# Shaping a minibinder against a DUF1460 protein

The surface this binder covers is made mostly of loops, with a few strand and helix residues among them, and it mixes nonpolar patches with polar and charged groups. It belongs to a DUF1460 domain-containing protein from Acetobacteraceae. All structures and binding effects described here are computed predictions, with no experiment behind them.

Target sequence: MGFSAQTGRVVRICAGLCMATSLPLSAQAADTAFAPADQARLGQIEAQIGAEVPARPVDPAGFTHRISTVSALFLGTPYIANTLIGGVDTPERLVIRFDGVDCYTFIDLVRALSLSSNEAGFVAVLEKTRYRDGKVTYLNRRHFLTDWVALAPHNARDMTRDLSSQSHVTRKNLNQRDDGGVYIKGLAIHPRDIAWLPPEALTPQIARKIHTGDVIGIYTALPGLDVTHTGLAIWKDGTLWFRNASSLKANMKVVDTPLQTYLKGKPGFLVLRMPEAE

Starting minibinder, 92 residues: SSSSSSSSSRRLRRVKKRAKRRIRRMKKSGKINEMQFEFLMDLINSSEDVKQMKQFLKEFMDDGNGSGFFNSIPGIDIDPDYLEKLIDIVDS

Modelled complex:
């Protein structure tokens, strides 16, 4: 009786069940910010997706349809900036919320929902979607859209050069400001070739090469940055739409705008394609 | 075409000076904070011509005004009315 209690209790406190019962919250480092209301909303979203796309597809056409269905659930969702938790001096947390999105958290959530069918799967995919190696730290956060291509695991392939001979390639020193400082303290400067197309390259021929679910980035010539905005390409009724969380005063929500119309006056765009599996 | 190039450079320098003066006034009057001030100054300085400067300012009146990819750069959410005033200087 005393032997069993001392041996079992001490070992279980320190060893056998430590992973399940004794891990301190601070020892988890990559804590999750996932309120009960958002957990319930995820369950509702998963059920709605399952009703509309009963079999989770494993082929490109089925995945394209799933992205269209999933991203449509976000239409009208409020635009909310600055929802992510973390910084140079602030421990990073995996933020999961559905009450509002910005342009980047929108595509993060759509990818994670499209590649999962339950809460555990969704969380695992979101970690990898938003963070290099799925490691939830501020410095592993994909701070730049082209990190989706450059940093493992790769969320997407860059299709921009494959779409048109009018593509341009601009060498950027990502994170480096023109004055020699950095945008993100503690993050290395990443030399990166950014491929982009001028808006006038979006002819009917080029548009037909763009798939529903392709990630569109809005190129910027600003030093040290790759894009200023992002969203999804969506084919609807023969028209190519840009689905995006829009911070424009008239919108302040997820909306669809014809892509050609949206690109008028923009410096350029790039196209990334998500594979149907990790 | 060297005289044309010199004229463009002189206009760019003049526009930058006026824009920076306005940004300093916005900072002094409390209309923008220190981080917004530093960002706007860097934007003006990094512009290679007047057309590009206008394009950069318009990008922050458009989608992405201190959000999404700028979540890592606190304090960039700049009132579009102040950006419009800077664009007016660029257009003058």
């Amino acid at each position: 009786m005393g032997f069993s209690a001392q041996t079992g209790r001490v070992v279980r406190i320190c060893a056998g069940l430590c992973m399940a019962t004794s891990l301190p919250l601070s020892a988890q480092a990559a804590d999750t910010a996932f309120a009960p209301a958002d957990q319930a909303r995820l369950g509702q979203i998963e059920a709605q997706i399952g009703a509309e796309v009963p079999a989770r597809p494993v082929d490109p056409a089925g995945f394209t349809h799933r992205i269209s269905t999933v991203s449509a659930l976000f239409l009208g969702t409020p635009y909310i900036a600055n929802t992510l938790i973390g910084g140079v001096d602030t421990p990073e947390r995996l933020v999961i919320r559905f009450d509002g999105v910005d342009c980047y958290t929108f595509i993060d959530l759509v990818r994670a929902l499209s590649l999962s069918s339950n809460e555990a799967g969704f969380v695992a995919v979101l970690e990898k979607t938003r963070y290099r190696d799925g490691k939830v730290t501020y410095l592993n956060r994909r701070h730049f859209l082209t990190d989706w291509v450059a940093l493992a695991p790769h969320n997407a392939r860059d299709m921009t050069r494959d779409l048109s001979s009018q593509s341009h390639v601009t060498r950027k020193n990502l994170n480096q400001r023109d004055d020699g400082g950095v945008y993100i303290k503690g993050l290395a400067i990443h030399p990166r070739d950014i491929a982009w197309l001028p808006p006038e390259a979006l002819t009917p021929q080029i548009a037909r090469k763009i798939h529903t679910g392709d990630v569109i980035g809005i190129y910027t010539a600003l030093p040290g940055l790759d894009v200023t905005h992002t969203g999804l390409a969506i084919w609807k009724d023969g028209t190519l739409w840009f689905r995006n969380a829009s911070s424009l005063k008239a919108n302040m929500k997820v909306v669809d705008t014809p892509l050609q119309t949206y690109l008028k006056g923009k410096p350029g765009f790039l196209v990334l394609r998500m594979p149907e599996a990790e | 075409s060297s005289s044309s190039s010199s004229s463009s450079s002189r206009r760019l320098r003049r526009v930058k000076k006026r824009a920076k003066r306005r940004i300093r006034r916005m900072k002094k009057s409390g209309k923008i904070n220190e981080m917004q001030f530093e960002f706007l100054m860097d934007l003006i300085n990094s512009s290679e011509d007047v057309k590009q400067m206008k394009q950069f300012l318009k990008e922050f009146m458009d989608d992405g005004n201190g959000s999404g990819f700028f979540n890592s750069i606190p304090g960039i959410d700049i009132d579009p009315d102040y950006l419009e005033k800077l664009i007016d200087i660029v257009d003058s």

Each round mutates the reference, meaning the best design so far. Mutations are carried forward only when the variant comes out ahead in the prediction.

## Helix 3 and the binder's loops

Problem: Round 1 makes E59K in helix 3, where the glutamate hydrogen-bonds to target T220. What does reversing its charge do?

Solution: It is predicted to diminish binding greatly, and the binder can no longer be placed reliably. Lysine cannot accept a hydrogen bond as glutamate does, and nearby target K266 may repel it.

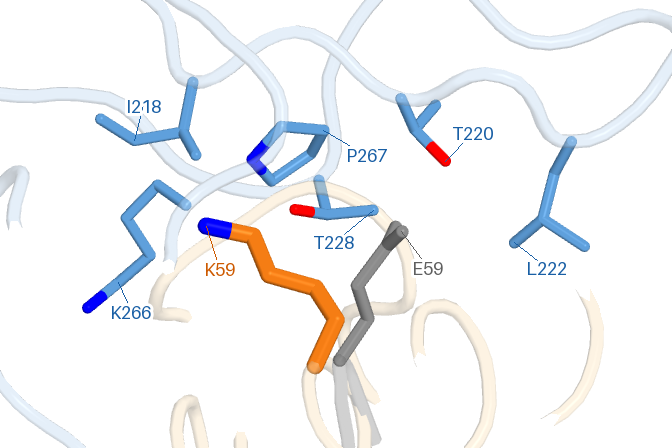
E59K laid onto the reference pose near target T220, K266 and P267, with the old side chain gray, the new one orange and target residues blue. In every panel, a dashed line is a polar contact in that particular model; the discussion ignores those that don't recur across predictions.

Problem: Round 2 makes D63Y/I73F, both in loops. Binder D63 sits against target H229, S246, L248 and Y262, hydrogen-bonding to S246, Y262 and the backbone of S247 and L248. Binder I73 rests on target Y183. How do aromatic rings fare here?

Solution: The variant comes out far behind in the prediction. Binder Y63 retains target H229 and Y262 but loses the bonds to S246, S247 and L248, while binder F73 adds contact with target I184. The salt bridge from binder D62 to target K266 also disappears. A disrupted polar network is the likely cause, though the mutations are not tested separately.

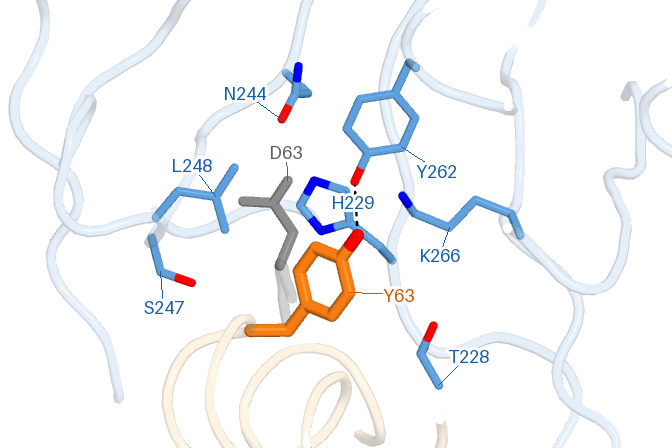
D63Y beside target H229, S247, L248 and Y262.

## Helices 2 and 4

Problem: Round 3 makes N45Y/S72M. Binder N45, in helix 2, grazes target D178. Binder S72, in helix 4, lies against target H143 and I184, hydrogen-bonding to H143 and, through its own backbone, to Y138. What follows from enlarging both?

Solution: Predicted binding is essentially unchanged. Binder Y45 lies along target D178 and D179, and binder M72 trades the serine's hydrogen bonds for packing against target Y104 and H143. Gains and losses may cancel.

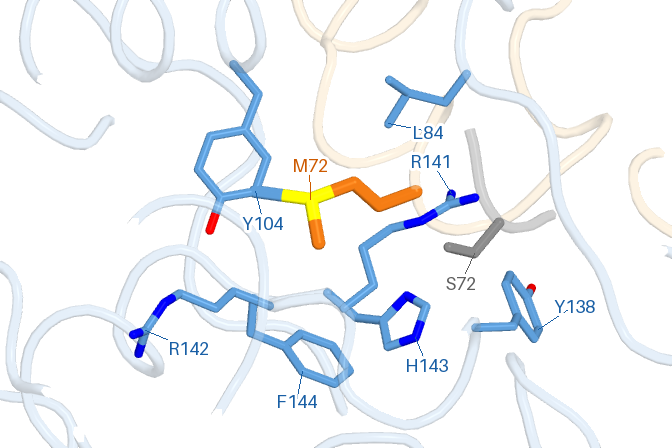
S72M among target Y104, Y138 and H143.

Problem: Round 4 makes D42H/F69Y. In helix 2, binder D42 touches target R177 and hydrogen-bonds to the backbone of D179, close to that residue's negative charge. In helix 4, binder F69 rests against target Y104, V227 and T228. How does this pair compare?

Solution: It is predicted to boost binding and becomes the reference. Binder H42 nestles against target R177, D178 and Y183, hydrogen-bonding to Y183 and the backbone of D178 and P223. Binder Y69 contacts target F144, L145 and V227 and bonds to D226 and the L145 backbone. Relief of charge repulsion and the new hydrogen bonds could both contribute, so neither mutation gets sole credit.

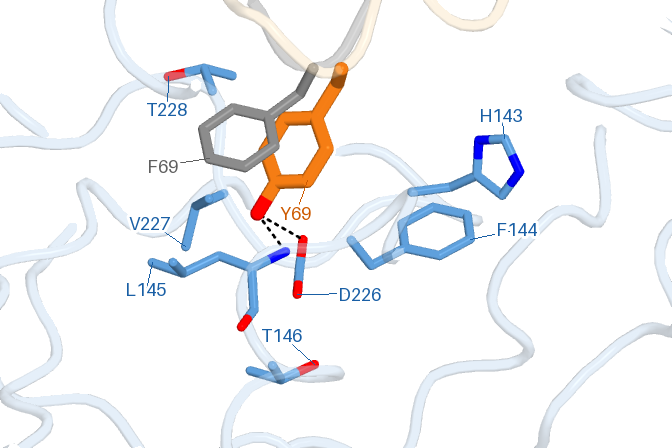
F69Y near target F144, L145, D226 and V227.

## Helix 4 and its partners across the interface

Problem: Round 5 makes E59M/N71R. Binder E59 bonds to target T220 and touches P267. Binder N71, in helix 4, contacts target N82 and L84 and hydrogen-bonds to D102, the backbone of N82 and T83 and, through its own backbone, R141. What happens when both change?

Solution: The prediction puts this variant far behind, with no dependable binding arrangement. Losing the glutamate may hurt, as in round 1, and arginine may be too long for the asparagine's niche. Their shares cannot be separated.

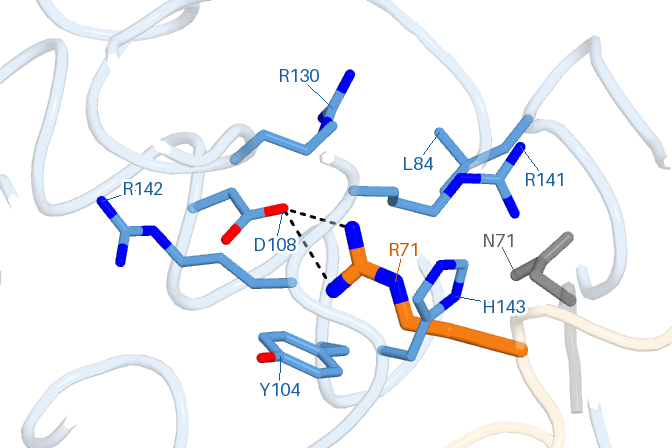
N71R with target L84, Y104, D108 and R141.

Problem: Round 6 makes L43I/Y69R. Binder L43, in helix 2, only brushes target L222. Binder Y69 lies against target F144, L145 and V227, bonding to D226 and the L145 backbone. Where does this variant land?

Solution: It comes out about level in the prediction. Binder I43 settles against target L222, and binder R69 touches target T228 without the tyrosine's hydrogen bonds. Those bonds may be dispensable, or the isoleucine may compensate.

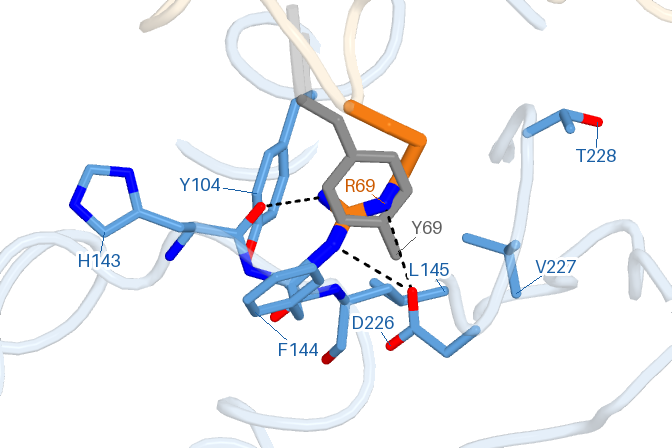
Y69R beside target F144, L145, D226 and T228.

## The loop between helices 3 and 4

Problem: Round 7 makes D63L. The aspartate fits against target H229, S246 and L248 and bonds to S246, Y262 and the S247 backbone. What does a nonpolar side chain of similar shape do?

Solution: Leucine is predicted to diminish binding sharply. The binder shifts, bringing L63 against target L225 and T228, and binder H42 loses its bonds to target D178 and Y183. This single mutation suggests that the polar contacts at position 63 help hold the whole binder in place.

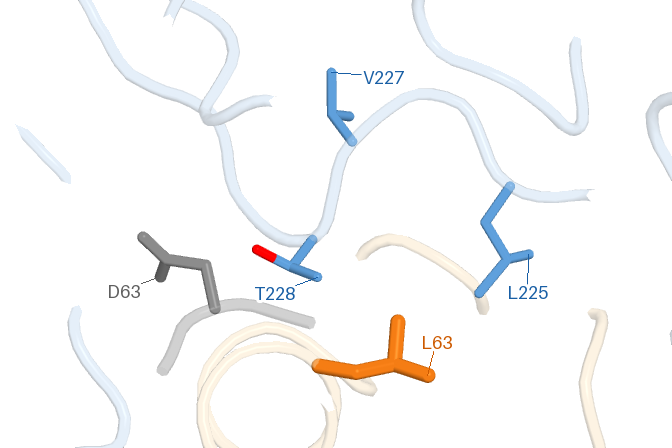
D63L near target L225, V227 and T228, with the old binder laid onto the new pose.

Problem: Round 8 makes F39V/S67Y. Binder F39, in helix 2, covers target Y183 and L222, while loop residue S67 skims target Y79, C103 and T228. What comes of removing one ring and adding another?

Solution: The pair comes out behind in the prediction. Binder V39 reaches only target Y183, binder Y67 leans on target L222 and L225, and binder F60 loses target L222 and T228. The added ring apparently fails to replace the original packing, though either mutation could be responsible.

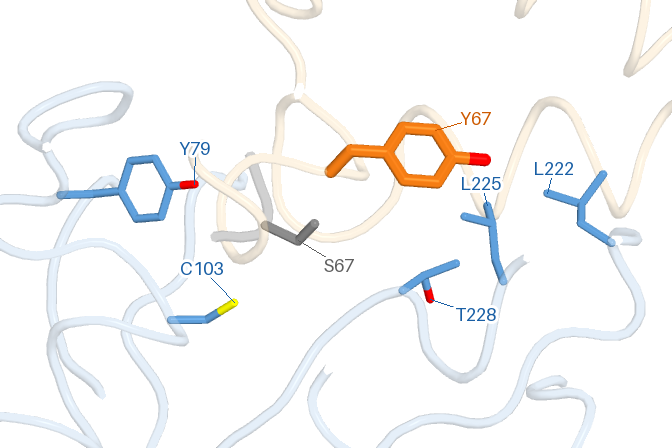
S67Y among target Y79, C103, L222, L225 and T228.

## Helix 2 and the target's acidic loop

Problem: Round 9 makes H42D/S72N. Binder H42 touches target R177, D178 and Y183 and bonds to Y183 and the backbone of D178 and P223. Binder S72 bonds to target Y138 and H143 and touches I184. How do these polar substitutions fare?

Solution: Together they are predicted to diminish binding. Binder D42 bonds to the backbone of target D178 and D179 but sits near their negative charges, and binder N72 makes no lasting contact. Repulsion and the lost serine contacts are both plausible causes.

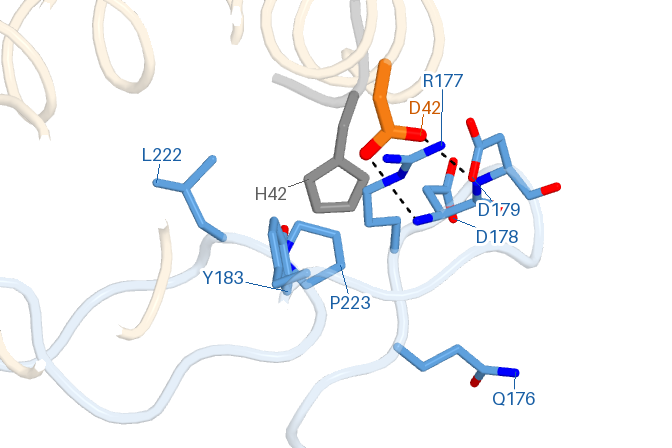
H42D near target R177, D178, D179 and Y183.

Problem: Round 10 makes N45H, at a helix 2 position with no consistent target contact in the reference. Does histidine make a difference?

Solution: Predicted binding stays about the same. Binder H45 reaches target D178 and D179, while binder E38, F39 and H42 lose contacts with target R177, L222 and D178, respectively. The new packing seems to be offset along the helix.

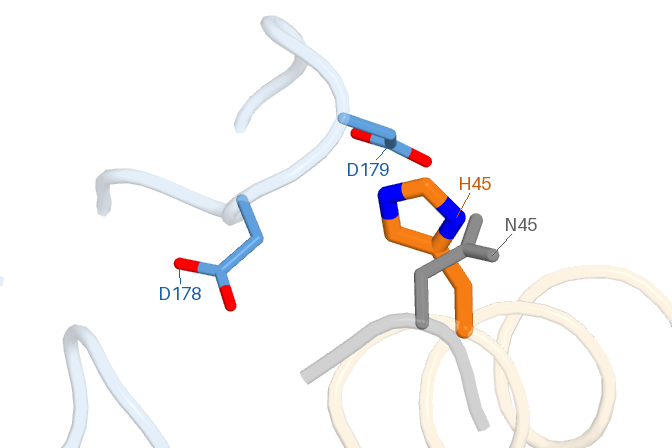
N45H beside target D178 and D179.

## Helix 3 and the adjoining loop

Problem: Round 11 makes F56M/M61K in helix 3. Binder F56 presses on target A221 and L222, and binder M61 has only glancing contact with target L248. What is the effect?

Solution: The variant falls far behind in the prediction. Binder M56 keeps target L222 but loses A221, binder K61 stays at the fringe, and helix 2 gives up contacts through F39 and H42. Losing the ring may loosen the packing, or lysine may unsettle the binder itself, but the contacts do not fully explain so large a drop.

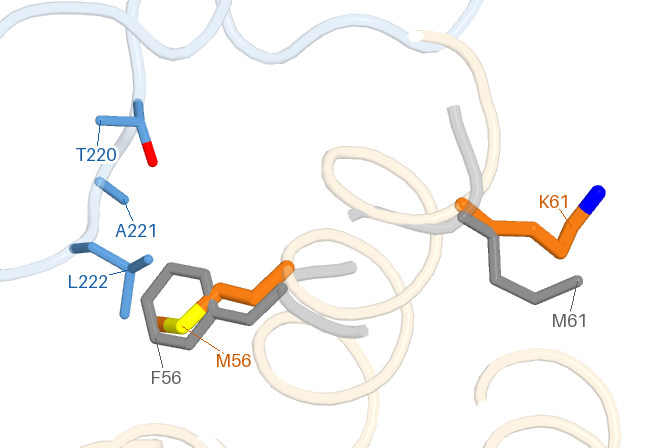
F56M/M61K with target T220, A221 and L222.

Problem: Round 12 makes D62K, at a loop residue that forms a salt bridge with target K266. How does the complex respond?

Solution: The mutation is predicted to diminish binding severely, leaving no trustworthy placement of the binder. It probably turns an attraction into repulsion between lysines.

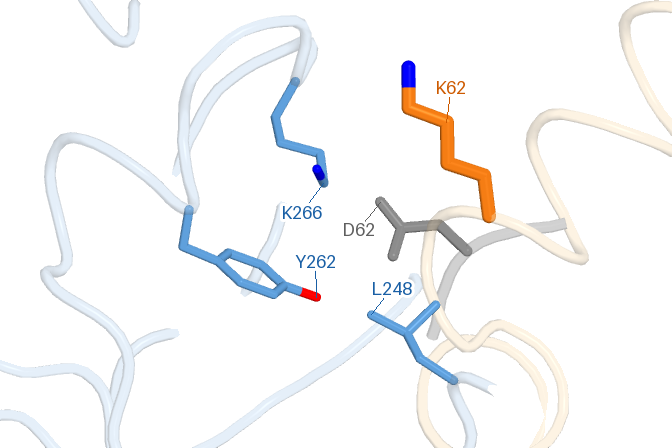
D62K near target L248, Y262 and K266.

## Helix 2, helix 4 and the loop before helix 4

Problem: Round 13 makes E38L in helix 2, where the glutamate forms a salt bridge with target R177. What does leucine do in its place?

Solution: It comes out ahead in the prediction and joins D42H/F69Y in the reference. Binder L38 lies against target R177, and binder N45 gains a hydrogen bond to target D178. Leucine may suit the arginine's nonpolar stem, and removing a negative charge near the target's aspartates may also help.

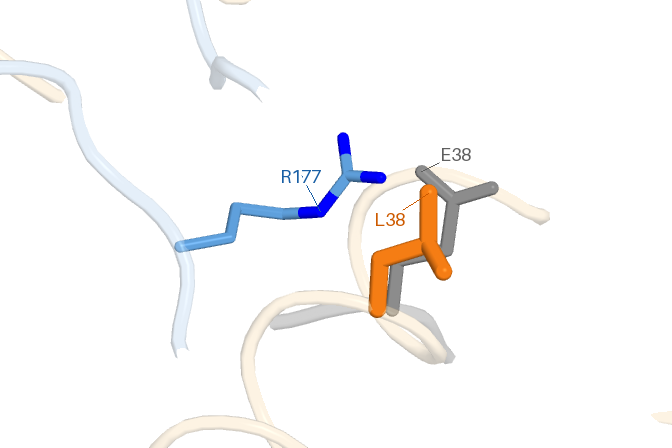
E38L beside target R177.

Problem: Round 14 makes N65Y/S72T. Binder loop residue N65 lightly touches target S247. Binder S72 bonds to target Y138 and H143 and sits against H143 and I184. How is the added bulk received?

Solution: This pair is predicted to diminish binding. Binder Y65 merely grazes target T228, while binder T72 keeps target I184 but loses the serine's hydrogen bonds. Threonine's branch may fit poorly without supplying the alternative packing seen with methionine, although it is not tested alone.

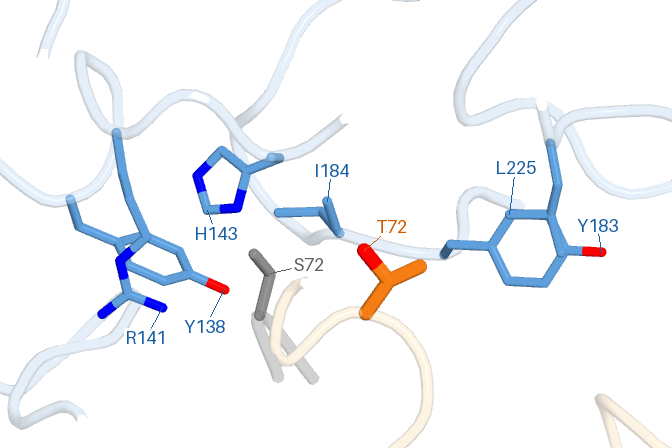
S72T among target Y138, H143 and I184.

Problem: Round 15 makes D63E/N65Y. Binder D63 is tucked against target H229, S246 and L248, in a hydrogen-bond network that also includes S247 and Y262. Binder N65 just reaches target S247. What does a longer acid do alongside the tyrosine?

Solution: The prediction is roughly a tie, so the reference stands. Binder E63 occupies the same pocket and bonds to target S246 and S247, while binder Y65 remains peripheral. Keeping the carboxylate seems to preserve enough of the network. The tolerance of N65Y here also points toward S72T as the liability in round 14.

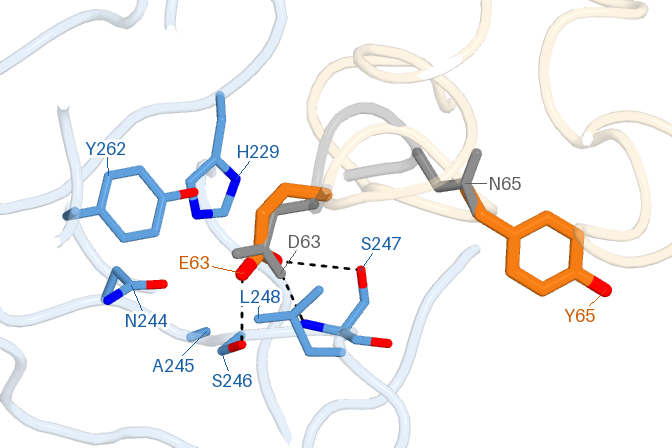
D63E/N65Y near target H229, S246, S247, L248 and Y262.

## The whole interface

The best design carries E38L/D42H/F69Y. It comes out far ahead of the start in the prediction, and its interface is modelled with confidence.

Final sequence: SSSSSSSSSRRLRRVKKRAKRRIRRMKKSGKINEMQFLFLMHLINSSEDVKQMKQFLKEFMDDGNGSGYFNSIPGIDIDPDYLEKLIDIVDS

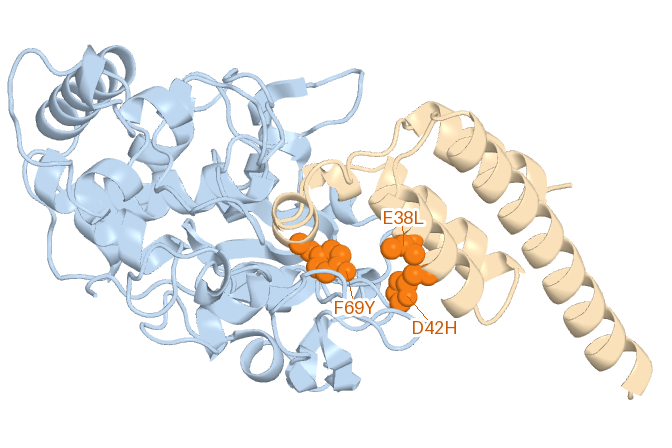
The final complex, with the target pale blue, the binder pale orange and the E38L/D42H/F69Y side chains as orange spheres.

The predictions favor acidic side chains at binder positions 59, 62 and 63, facing target T220, K266 and the pocket around S246. Aspartate or glutamate serves at 63. Lysine at 59 or 62 and leucine at 63 are each strongly disfavored, as is the variant with tyrosine at 63.

Near the target's R177 to D179 loop, they favor removing acids, with leucine at binder position 38 and probably histidine at 42. They also favor keeping binder F39, F56 and F60 around target L222, and the compact hydrogen-bonding residues N71 and S72 in helix 4, though this rests on modelled contacts and paired mutations. Binder positions 45, 65 and 69 appear more permissive, and an added contact is not enough by itself to boost predicted binding.